Tuning a minibinder against a bacterial MmcQ/YjbR protein

The target, a bacterial DNA-binding protein of the MmcQ/YjbR family: MEDFRAFMEETVPENRREFDWHDPTYDPAGMYVIDCKINSMPKPLFVQALPGDDKTRDATITLLQFEKWGLAFRAMAIFEDQEQINRKVLARFSDVSEKQFSSLGVNRDRIKRYINETMT

The starting design, an 81-residue minibinder with four helices: GMTLDQILDRIMRYRRRRLRAAGLLEARRRRRDFDNPDAERRVREAEEEEDEDEAGDAAADRRVYDRLMDMAAEYMAEEAQ

Folding the sequences together gives this model.
Amino acid sequence: MEDFRAFMEETVPENRREFDWHDPTYDPAGMYVIDCKINSMPKPLFVQALPGDDKTRDATITLLQFEKWGLAFRAMAIFEDQEQINRKVLARFSDVSEKQFSSLGVNRDRIKRYINETMT
Amino acid sequence: GMTLDQILDRIMRYRRRRLRAAGLLEARRRRRDFDNPDAERRVREAEEEEDEDEAGDAAADRRVYDRLMDMAAEYMAEEAQ
């Protein structure tokens, strides 16, 4: 997902985003990392770039821990190739997130519109 | 020992039971937005299997849930090494 960072840089102003974010209060060690946090209202939007099953499991763990801490957030994912994700892995992640895009390439305009709508 | 998938399946089962008892599970599932209807179908089929399995399981308590979350975090930390 090398083009994920470039895509987010062209989509979100620098002062509205943080790459590789972790909660400095609950997670000072940086165990639970969000690929890109967007300062959207009323809640931040957490964006994960998901290239496969392993990172999808990690994203699920991270969002579950955030729920356990009581953090307010919205969560979305951009998959490299969603069809390659094991269906149970995908189902678990889908229970903790609200928006998924099957891939970056074919969805660039849709993803940009969605993100911009959440920032306004 | 339990695999990460087994750990996560138990975590999600506890969470689903709590959400269902609070009347929130179906509403949360309806708010999800998939760009790909095939992905949505795959997810719904997997959820149907889990709902059938859940009917036969004893409810986990909070202490078990907390331990399972710690175990999952340990797996994730090992993966990062």
């Amino acid at each position: 997902m090398e083009d994920f960072r470039a895509f987010m840089e062209e989509t979100v102003p620098e002062n509205r985003r943080e790459f590789d974010w972790h909660d400095p209060t609950y997670d000072p060690a940086g165990m639970y990392v969000i690929d890109c946090k967007i300062n959207s209202m009323p809640k931040p939007l957490f964006v994960q770039a998901l290239p496969g099953d392993d990172k999808t499991r990690d994203a699920t763990i991270t969002l579950l821990q955030f729920e356990k801490w009581g953090l307010a957030f919205r969560a979305m994912a951009i998959f490299e190739d969603q069809e390659q994700i094991n269906r149970k892995v995908l189902a678990r992640f889908s229970d903790v997130s609200e928006k998924q895009f099957s891939s970056l390439g074919v969805n660039r305009d849709r993803i940009k519109r969605y993100i911009n709508e959440t920032m306004t | 020992g339990m695999t990460l998938d087994q750990i996560l399946d138990r975590i999600m089962r506890y969470r689903r039971r709590r959400l269902r008892a609070a009347g929130l599970l179906e509403a949360r599932r309806r708010r999800r937005d998939f760009d790909n209807p095939d992905a949505e179908r795959r997810v719904r089929e997997a959820e149907e299997e889990e709902d059938e399995d859940e009917a036969g399981d004893a409810a986990a308590d909070r202490r078990v849930y907390d331990r399972l979350m710690d175990m999952a975090a340990e797996y994730m930390a090992e993966e990062a090494q």

The binder's first and fourth helices meet the target helix running from Asp54 to Lys68. Its middle section wraps around the target's Arg87 to Val96, and a loop follows the strand at Lys99 to Phe101. Nothing here is measured in a lab: structures and outcomes alike are computed.

All mutations are in the binder. Each variant is built on the running best, initially the starting design, and its mutations are kept only if it comes out ahead.

When p.Glu45Val/p.Asp66Ala is introduced, the predicted complex is about as tight as before. Val45, in helix 3, settles against target Arg87, which the glutamate only grazed. Ala66, in helix 4, gives up a salt bridge to target Lys68. Either that bridge is worth little or the new packing offsets it. The starting design stays.

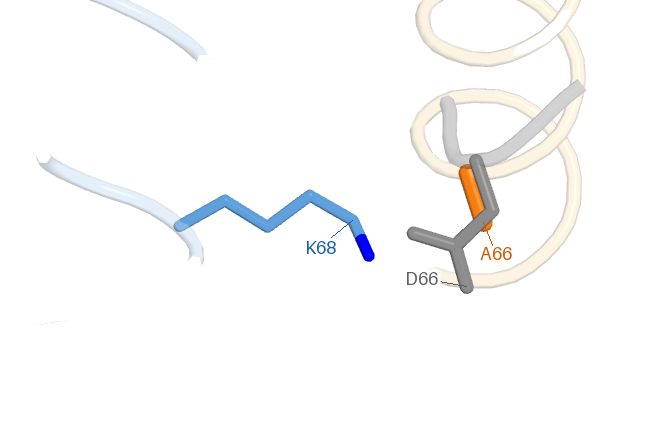
Position 66 in p.Asp66Ala near target Lys68, with the old side chain gray, the new one orange and target residues blue. The close-ups each come from a single predicted structure, whose polar contacts are dashed; only those that persist from model to model count as bonds in the text.

The predicted effect of p.Arg31Leu/p.Asn36Arg/p.Met76Asp on binding is strongly unfavorable. Position 31 remains peripheral, and Arg36 reaches target Ser102. Met76, in helix 4, lay against the target's Met31, Tyr32, Asp58 and Ile61. Aspartate loses the first two and puts a negative charge beside Asp58, making it the likeliest culprit.

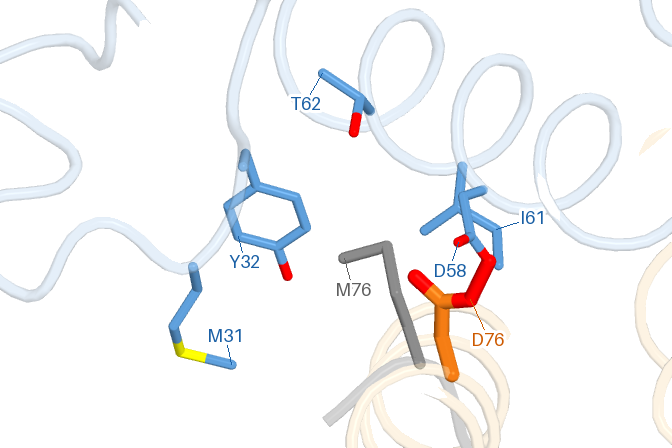
p.Met76Asp among target Met31, Tyr32, Asp58, Ile61 and Thr62.

For the p.Leu4Met/p.Leu8Lys/p.Val43Ile variant, predicted affinity falls sharply. Ile43 keeps valine's contacts with target Leu90, Ala91 and Ser94, but helix 1 fares differently. Both leucines rested on target Arg57 and Ile61. Met4 now only brushes Ile61, while Lys8 loses target Arg92 and brings a positive charge next to Arg57, where repulsion is plausible.

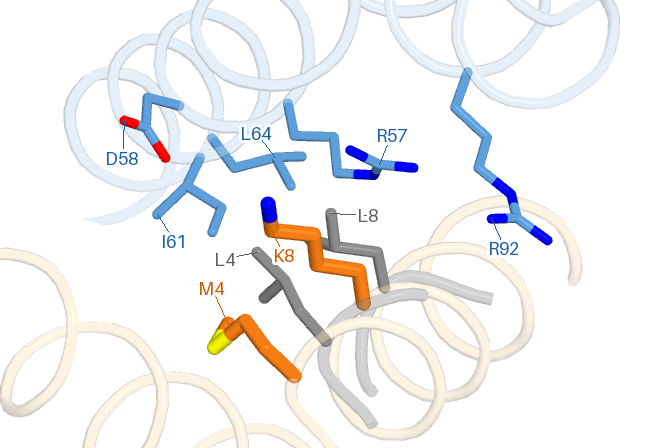
p.Leu8Lys and p.Leu4Met with target Arg57, Asp58, Ile61, Leu64 and Arg92.

With p.Leu8Asp/p.Met76Ala, the modelled complex is much weaker. A negative residue might seem suited to the target's two arginines, yet Asp8 forms no salt bridge and, of leucine's partners, keeps only Arg92. Ala76 is too short to fill methionine's place. Both mutations strip nonpolar contact from target Ile61, which probably explains the loss.

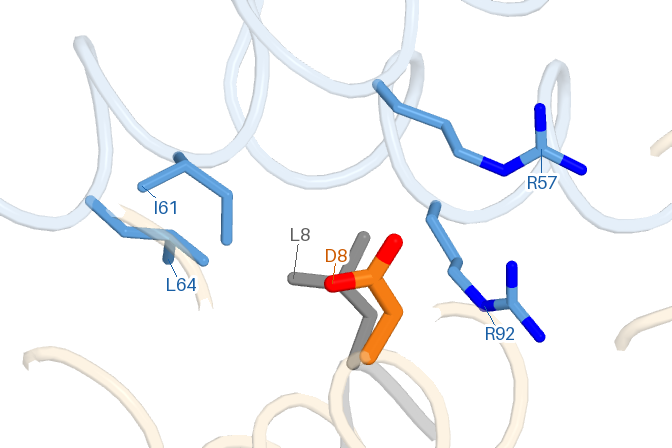
p.Leu8Asp with target Arg57, Ile61, Leu64 and Arg92.

The computed effect of p.Leu8Met/p.Val43Leu is roughly neutral, so neither mutation is kept. Met8 retains target Arg57, Ile61 and Arg92 and adds Thr60. Leu43 lets go of target Leu90 but holds Ala91 and Ser94. A flexible, nonpolar side chain seems an acceptable substitute for Leu8.

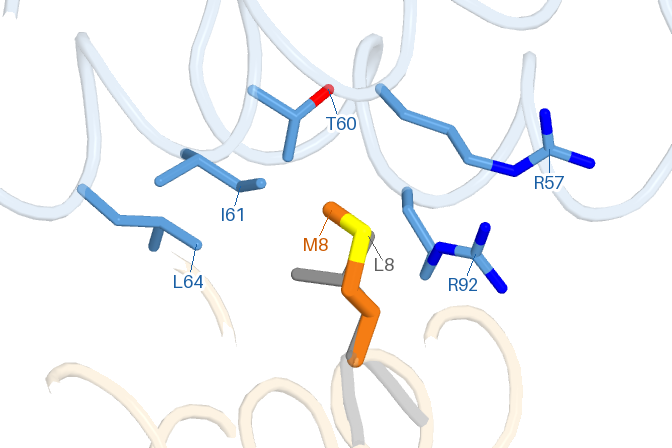
p.Leu8Met with target Arg57, Thr60, Ile61, Leu64 and Arg92.

For p.Arg42Gln/p.Val43Leu, predicted affinity drops. Arg42, in helix 3, hydrogen-bonded to the target backbone at Gln82 and Ile85. The shorter glutamine loses both bonds and makes one to target Arg87 instead. Leu43 behaves as it did in the previous variant, where it was tolerated, so suspicion falls on the loss of arginine.

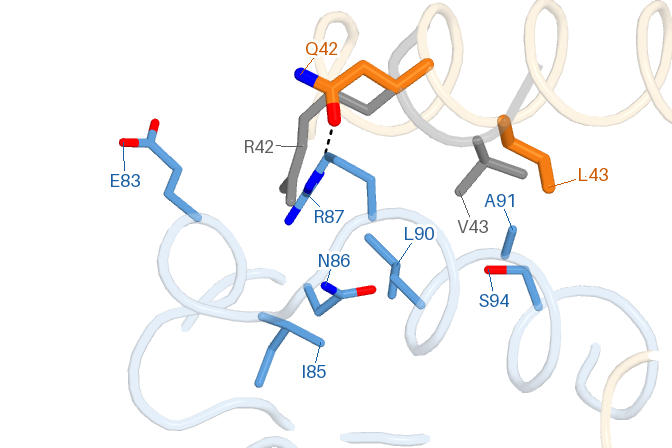
p.Arg42Gln and p.Val43Leu beside target Glu83, Ile85, Arg87, Leu90, Ala91 and Ser94.

Introducing p.Asp9Pro/p.Arg15Gly/p.Ala39Val loosens the predicted complex. Val39 touches target Gln82 just as alanine did. Pro9 loses salt bridges to target Lys88 and Arg92, and Gly15 loses one to target Glu67 along with a hydrogen bond to the target's Asp95 backbone. Proline and glycine also tend to destabilize helices, so helix 1 may suffer twice over.

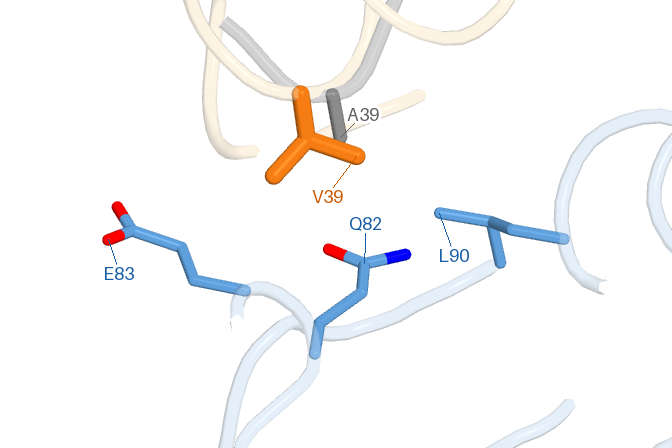
p.Ala39Val with target Gln82, Glu83 and Leu90.

The predicted effect of p.Leu8Ile/p.Ile11Phe is very unfavorable. Ile8 keeps all three of leucine's partners, and Phe11 adds target Lys68 to an existing contact with target Leu64. The contacts do not explain so large a drop. Isoleucine's branching near the backbone, or the bulk of the ring, may fit poorly.

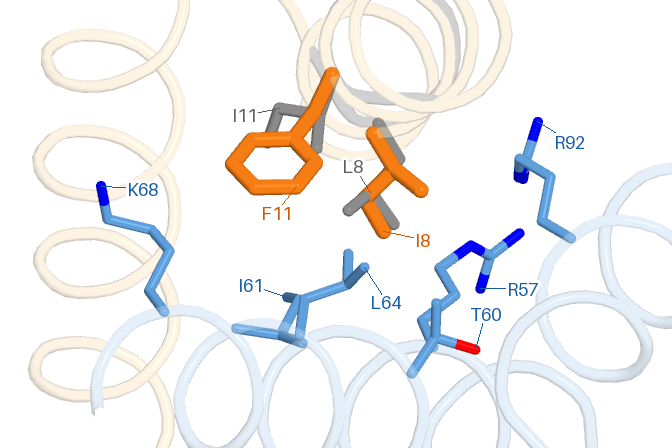
p.Leu8Ile and p.Ile11Phe with target Arg57, Thr60, Ile61, Leu64, Lys68 and Arg92.

For p.Asp5Lys/p.Arg15Tyr/p.Arg29His, expected affinity falls steeply. Lys5 reverses a charge that paired with target Arg57 and Arg92. Tyr15 lies against the target's Leu64, Glu67 and Val96, but offers Glu67 only a hydrogen bond in place of a salt bridge. His29, in helix 2, makes the same trade at target Asp95. New contacts apparently cannot repay the lost charge pairs.

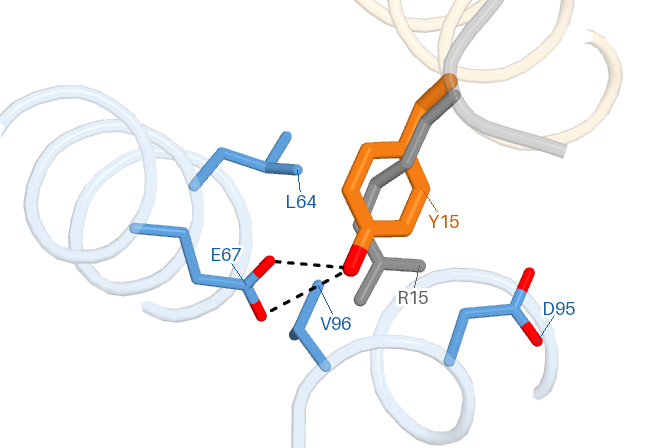
p.Arg15Tyr with target Leu64, Glu67, Asp95 and Val96.

When p.Asn36Asp/p.Met69Leu/p.Glu79Arg is introduced, the predicted complex is tighter, and all three mutations enter the running best. Asp36 stays at the fringe. Leu69, in helix 4, keeps methionine's contacts with target Leu64 and Gln65 and adds Lys68. Glu79 sat uncomfortably near target Asp54 and Asp58, whereas Arg79 forms salt bridges with both. Turning repulsion into attraction is the most plausible source of the gain, though no variant isolates it.

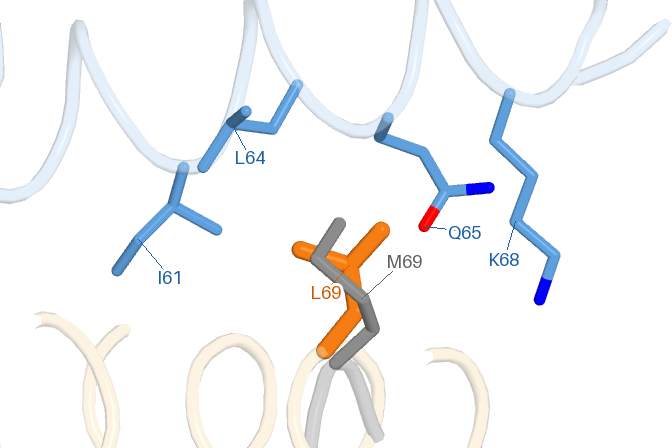
p.Met69Leu with target Ile61, Leu64, Gln65 and Lys68.

The modelled effect of p.Arg29Glu/p.Arg32Glu/p.Arg79Gln on binding is unfavorable. Arg29 and Arg32 both paired with target Asp95. Glu29 makes no lasting contact, and Glu32 manages only a backbone hydrogen bond to target Lys99. Gln79 abandons target Asp54 and Asp58. Two acidic sites lose partners together, so the cost cannot be divided between them.

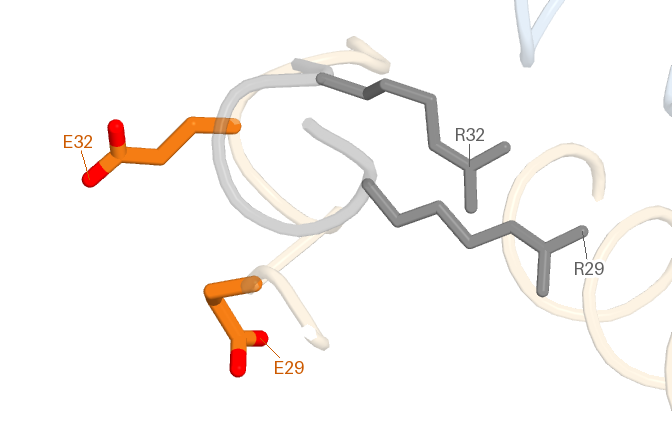
p.Arg32Glu and p.Arg29Glu, with the old binder overlaid on the new pose and no target residue near enough to draw.

For p.Asp9Ala/p.Leu69Val, predicted affinity declines. Ala9 cannot pair with target Lys88 or Arg92, and the shorter Val69 keeps target Lys68 while losing Leu64 and Gln65. Binder Glu49 and Glu50 pick up Lys88 and Arg92, apparently without making up the difference.

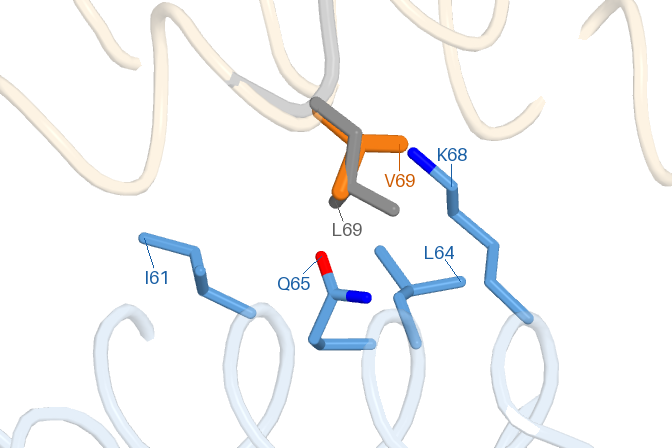
p.Leu69Val with target Ile61, Leu64, Gln65 and Lys68.

With p.Arg15Asp/p.Leu69Glu/p.Met76His, the computed complex is far weaker. Asp15 faces target Glu67 with a like charge. Glu69 swaps leucine's packing for a backbone hydrogen bond to target Gln65. His76 touches target Met31 but loses Tyr32, Asp58 and Ile61. Any of these could hurt, and together they spoil both a charge pair and the nonpolar face of helix 4.

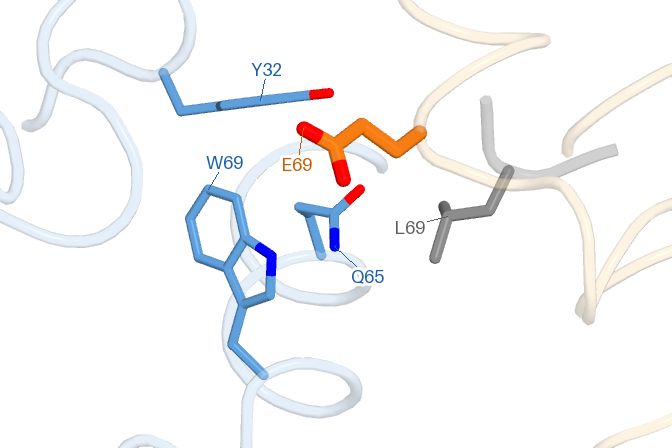
p.Leu69Glu with target Tyr32, Gln65 and Trp69, the old binder overlaid on the new pose.

The predicted effect of p.Leu4Phe/p.Arg16Asp is unfavorable. Phe4 touches both target Arg57 and Ile61, where leucine in the running best holds only Arg57. Arg16 hardly met target Asp95, but Asp16 sets a negative charge near it. That repulsion may outweigh the added packing, or the ring may simply be too large.

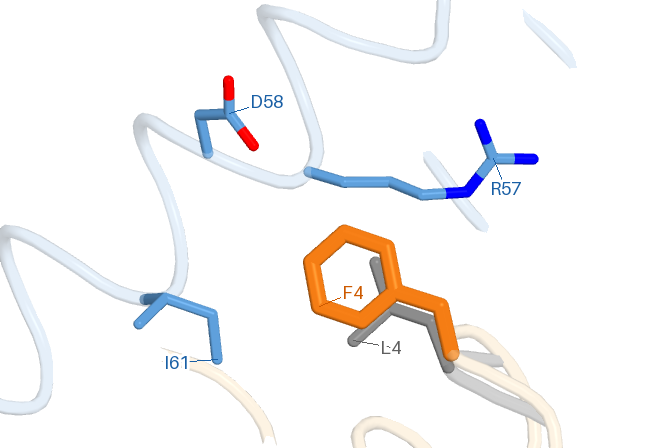
p.Leu4Phe with target Arg57, Asp58 and Ile61.

For p.Ala59Glu/p.Val64Leu, predicted affinity rises, and both mutations join the running best. Neither of these helix 4 positions makes steady contact with the target, before or after, so the interface offers no explanation. Leucine favors helices more than valine does and could steady the binder's fold, but that is conjecture.

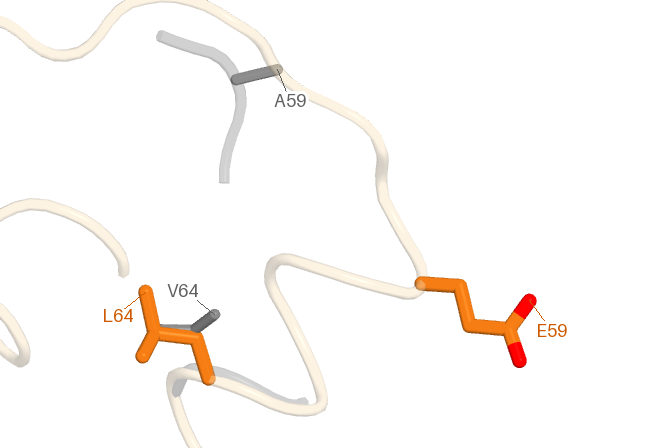
p.Ala59Glu and p.Val64Leu, with the old binder overlaid on the new pose and no target residue near enough to draw.

When p.Arg15Gln/p.Arg32Lys/p.Arg79Met is introduced, the predicted complex is weaker. Lys32 preserves the salt bridge to target Asp95, although binder Arg29 loses its own. Gln15 keeps only a hydrogen bond to target Glu67, and Met79 scarcely reaches target Asp54 and Asp58. Length without charge seems insufficient at one or both of these positions.

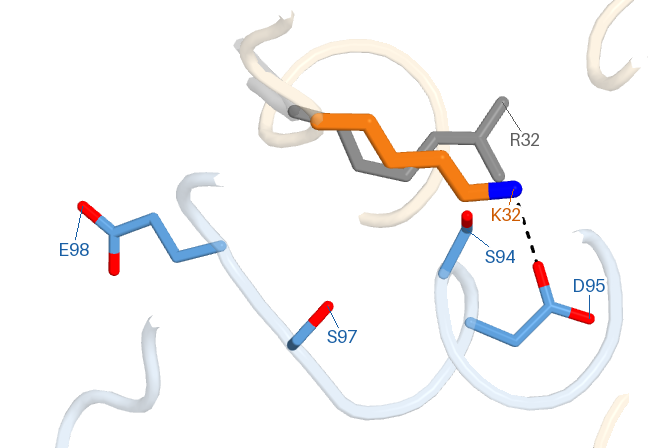
p.Arg32Lys with target Ser94, Asp95, Ser97 and Glu98.

The computed effect of p.Asp35Ala/p.Val43Lys/p.Tyr65Arg on binding is unfavorable. Position 65 is marginal either way. Asp35 anchored the loop through hydrogen bonds to target Gln100, Ser102 and Asn107. Alanine holds none of them, and neighboring binder Asp33 loses its backbone bonds too. Lys43 leaves target Leu90, Ala91 and Ser94, a largely nonpolar spot that probably suits a charge poorly.

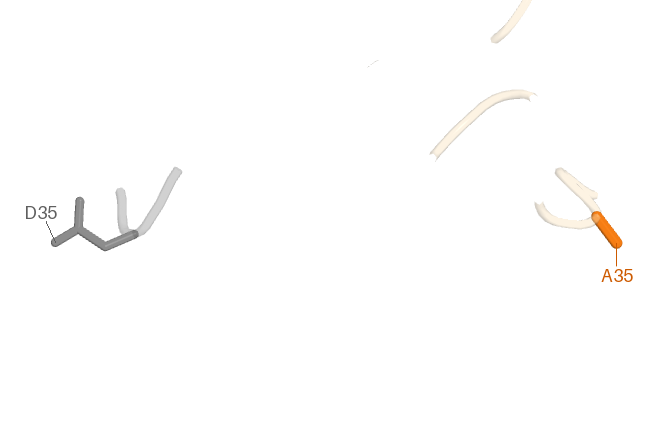
p.Asp35Ala, with the old binder overlaid on the new pose and no target residue near enough to draw.

The best design overall carries p.Asn36Asp/p.Ala59Glu/p.Val64Leu/p.Met69Leu/p.Glu79Arg. It improves on the start in predicted binding, and its interface is modelled with confidence.

Its sequence: GMTLDQILDRIMRYRRRRLRAAGLLEARRRRRDFDDPDAERRVREAEEEEDEDEAGDAEADRRLYDRLLDMAAEYMAERAQ

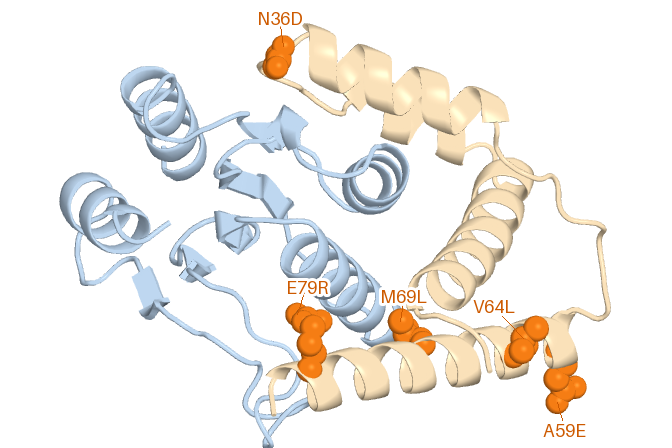
The final complex, with the target pale blue, the binder pale orange and side chains that differ from the start as orange spheres.

Because the mutations came in groups, what this target wants is inferred from patterns. The predictions favor nonpolar cover for the target surface around Ile61 and Leu64: leucine or methionine at binder position 8, leucine at 69 and methionine at 76. Every variant that replaces Met76 fares much worse. Binder position 43 appears to suit valine or leucine against target Ala91 and Ser94.

Around those patches, the predictions favor matched charges. Binder Arg15 pairs with target Glu67, Arg29 and Arg32 with target Asp95, and Arg79 with target Asp54 and Asp58. Binder Asp5 and Asp9 answer the target's basic patch around Arg92. They also favor keeping the hydrogen bonds from binder Asp35 to the target's Gln100 to Asn107 stretch, and from binder Arg42 to the target backbone.

The changes to avoid, by the same predictions, are charged or shortened side chains at the nonpolar positions, acids beside the target's acids, neutral substitutes for the paired arginines, and proline or glycine in helix 1. Aromatic rings at binder positions 4, 11 and 15 add contacts, but none of those variants improves predicted binding.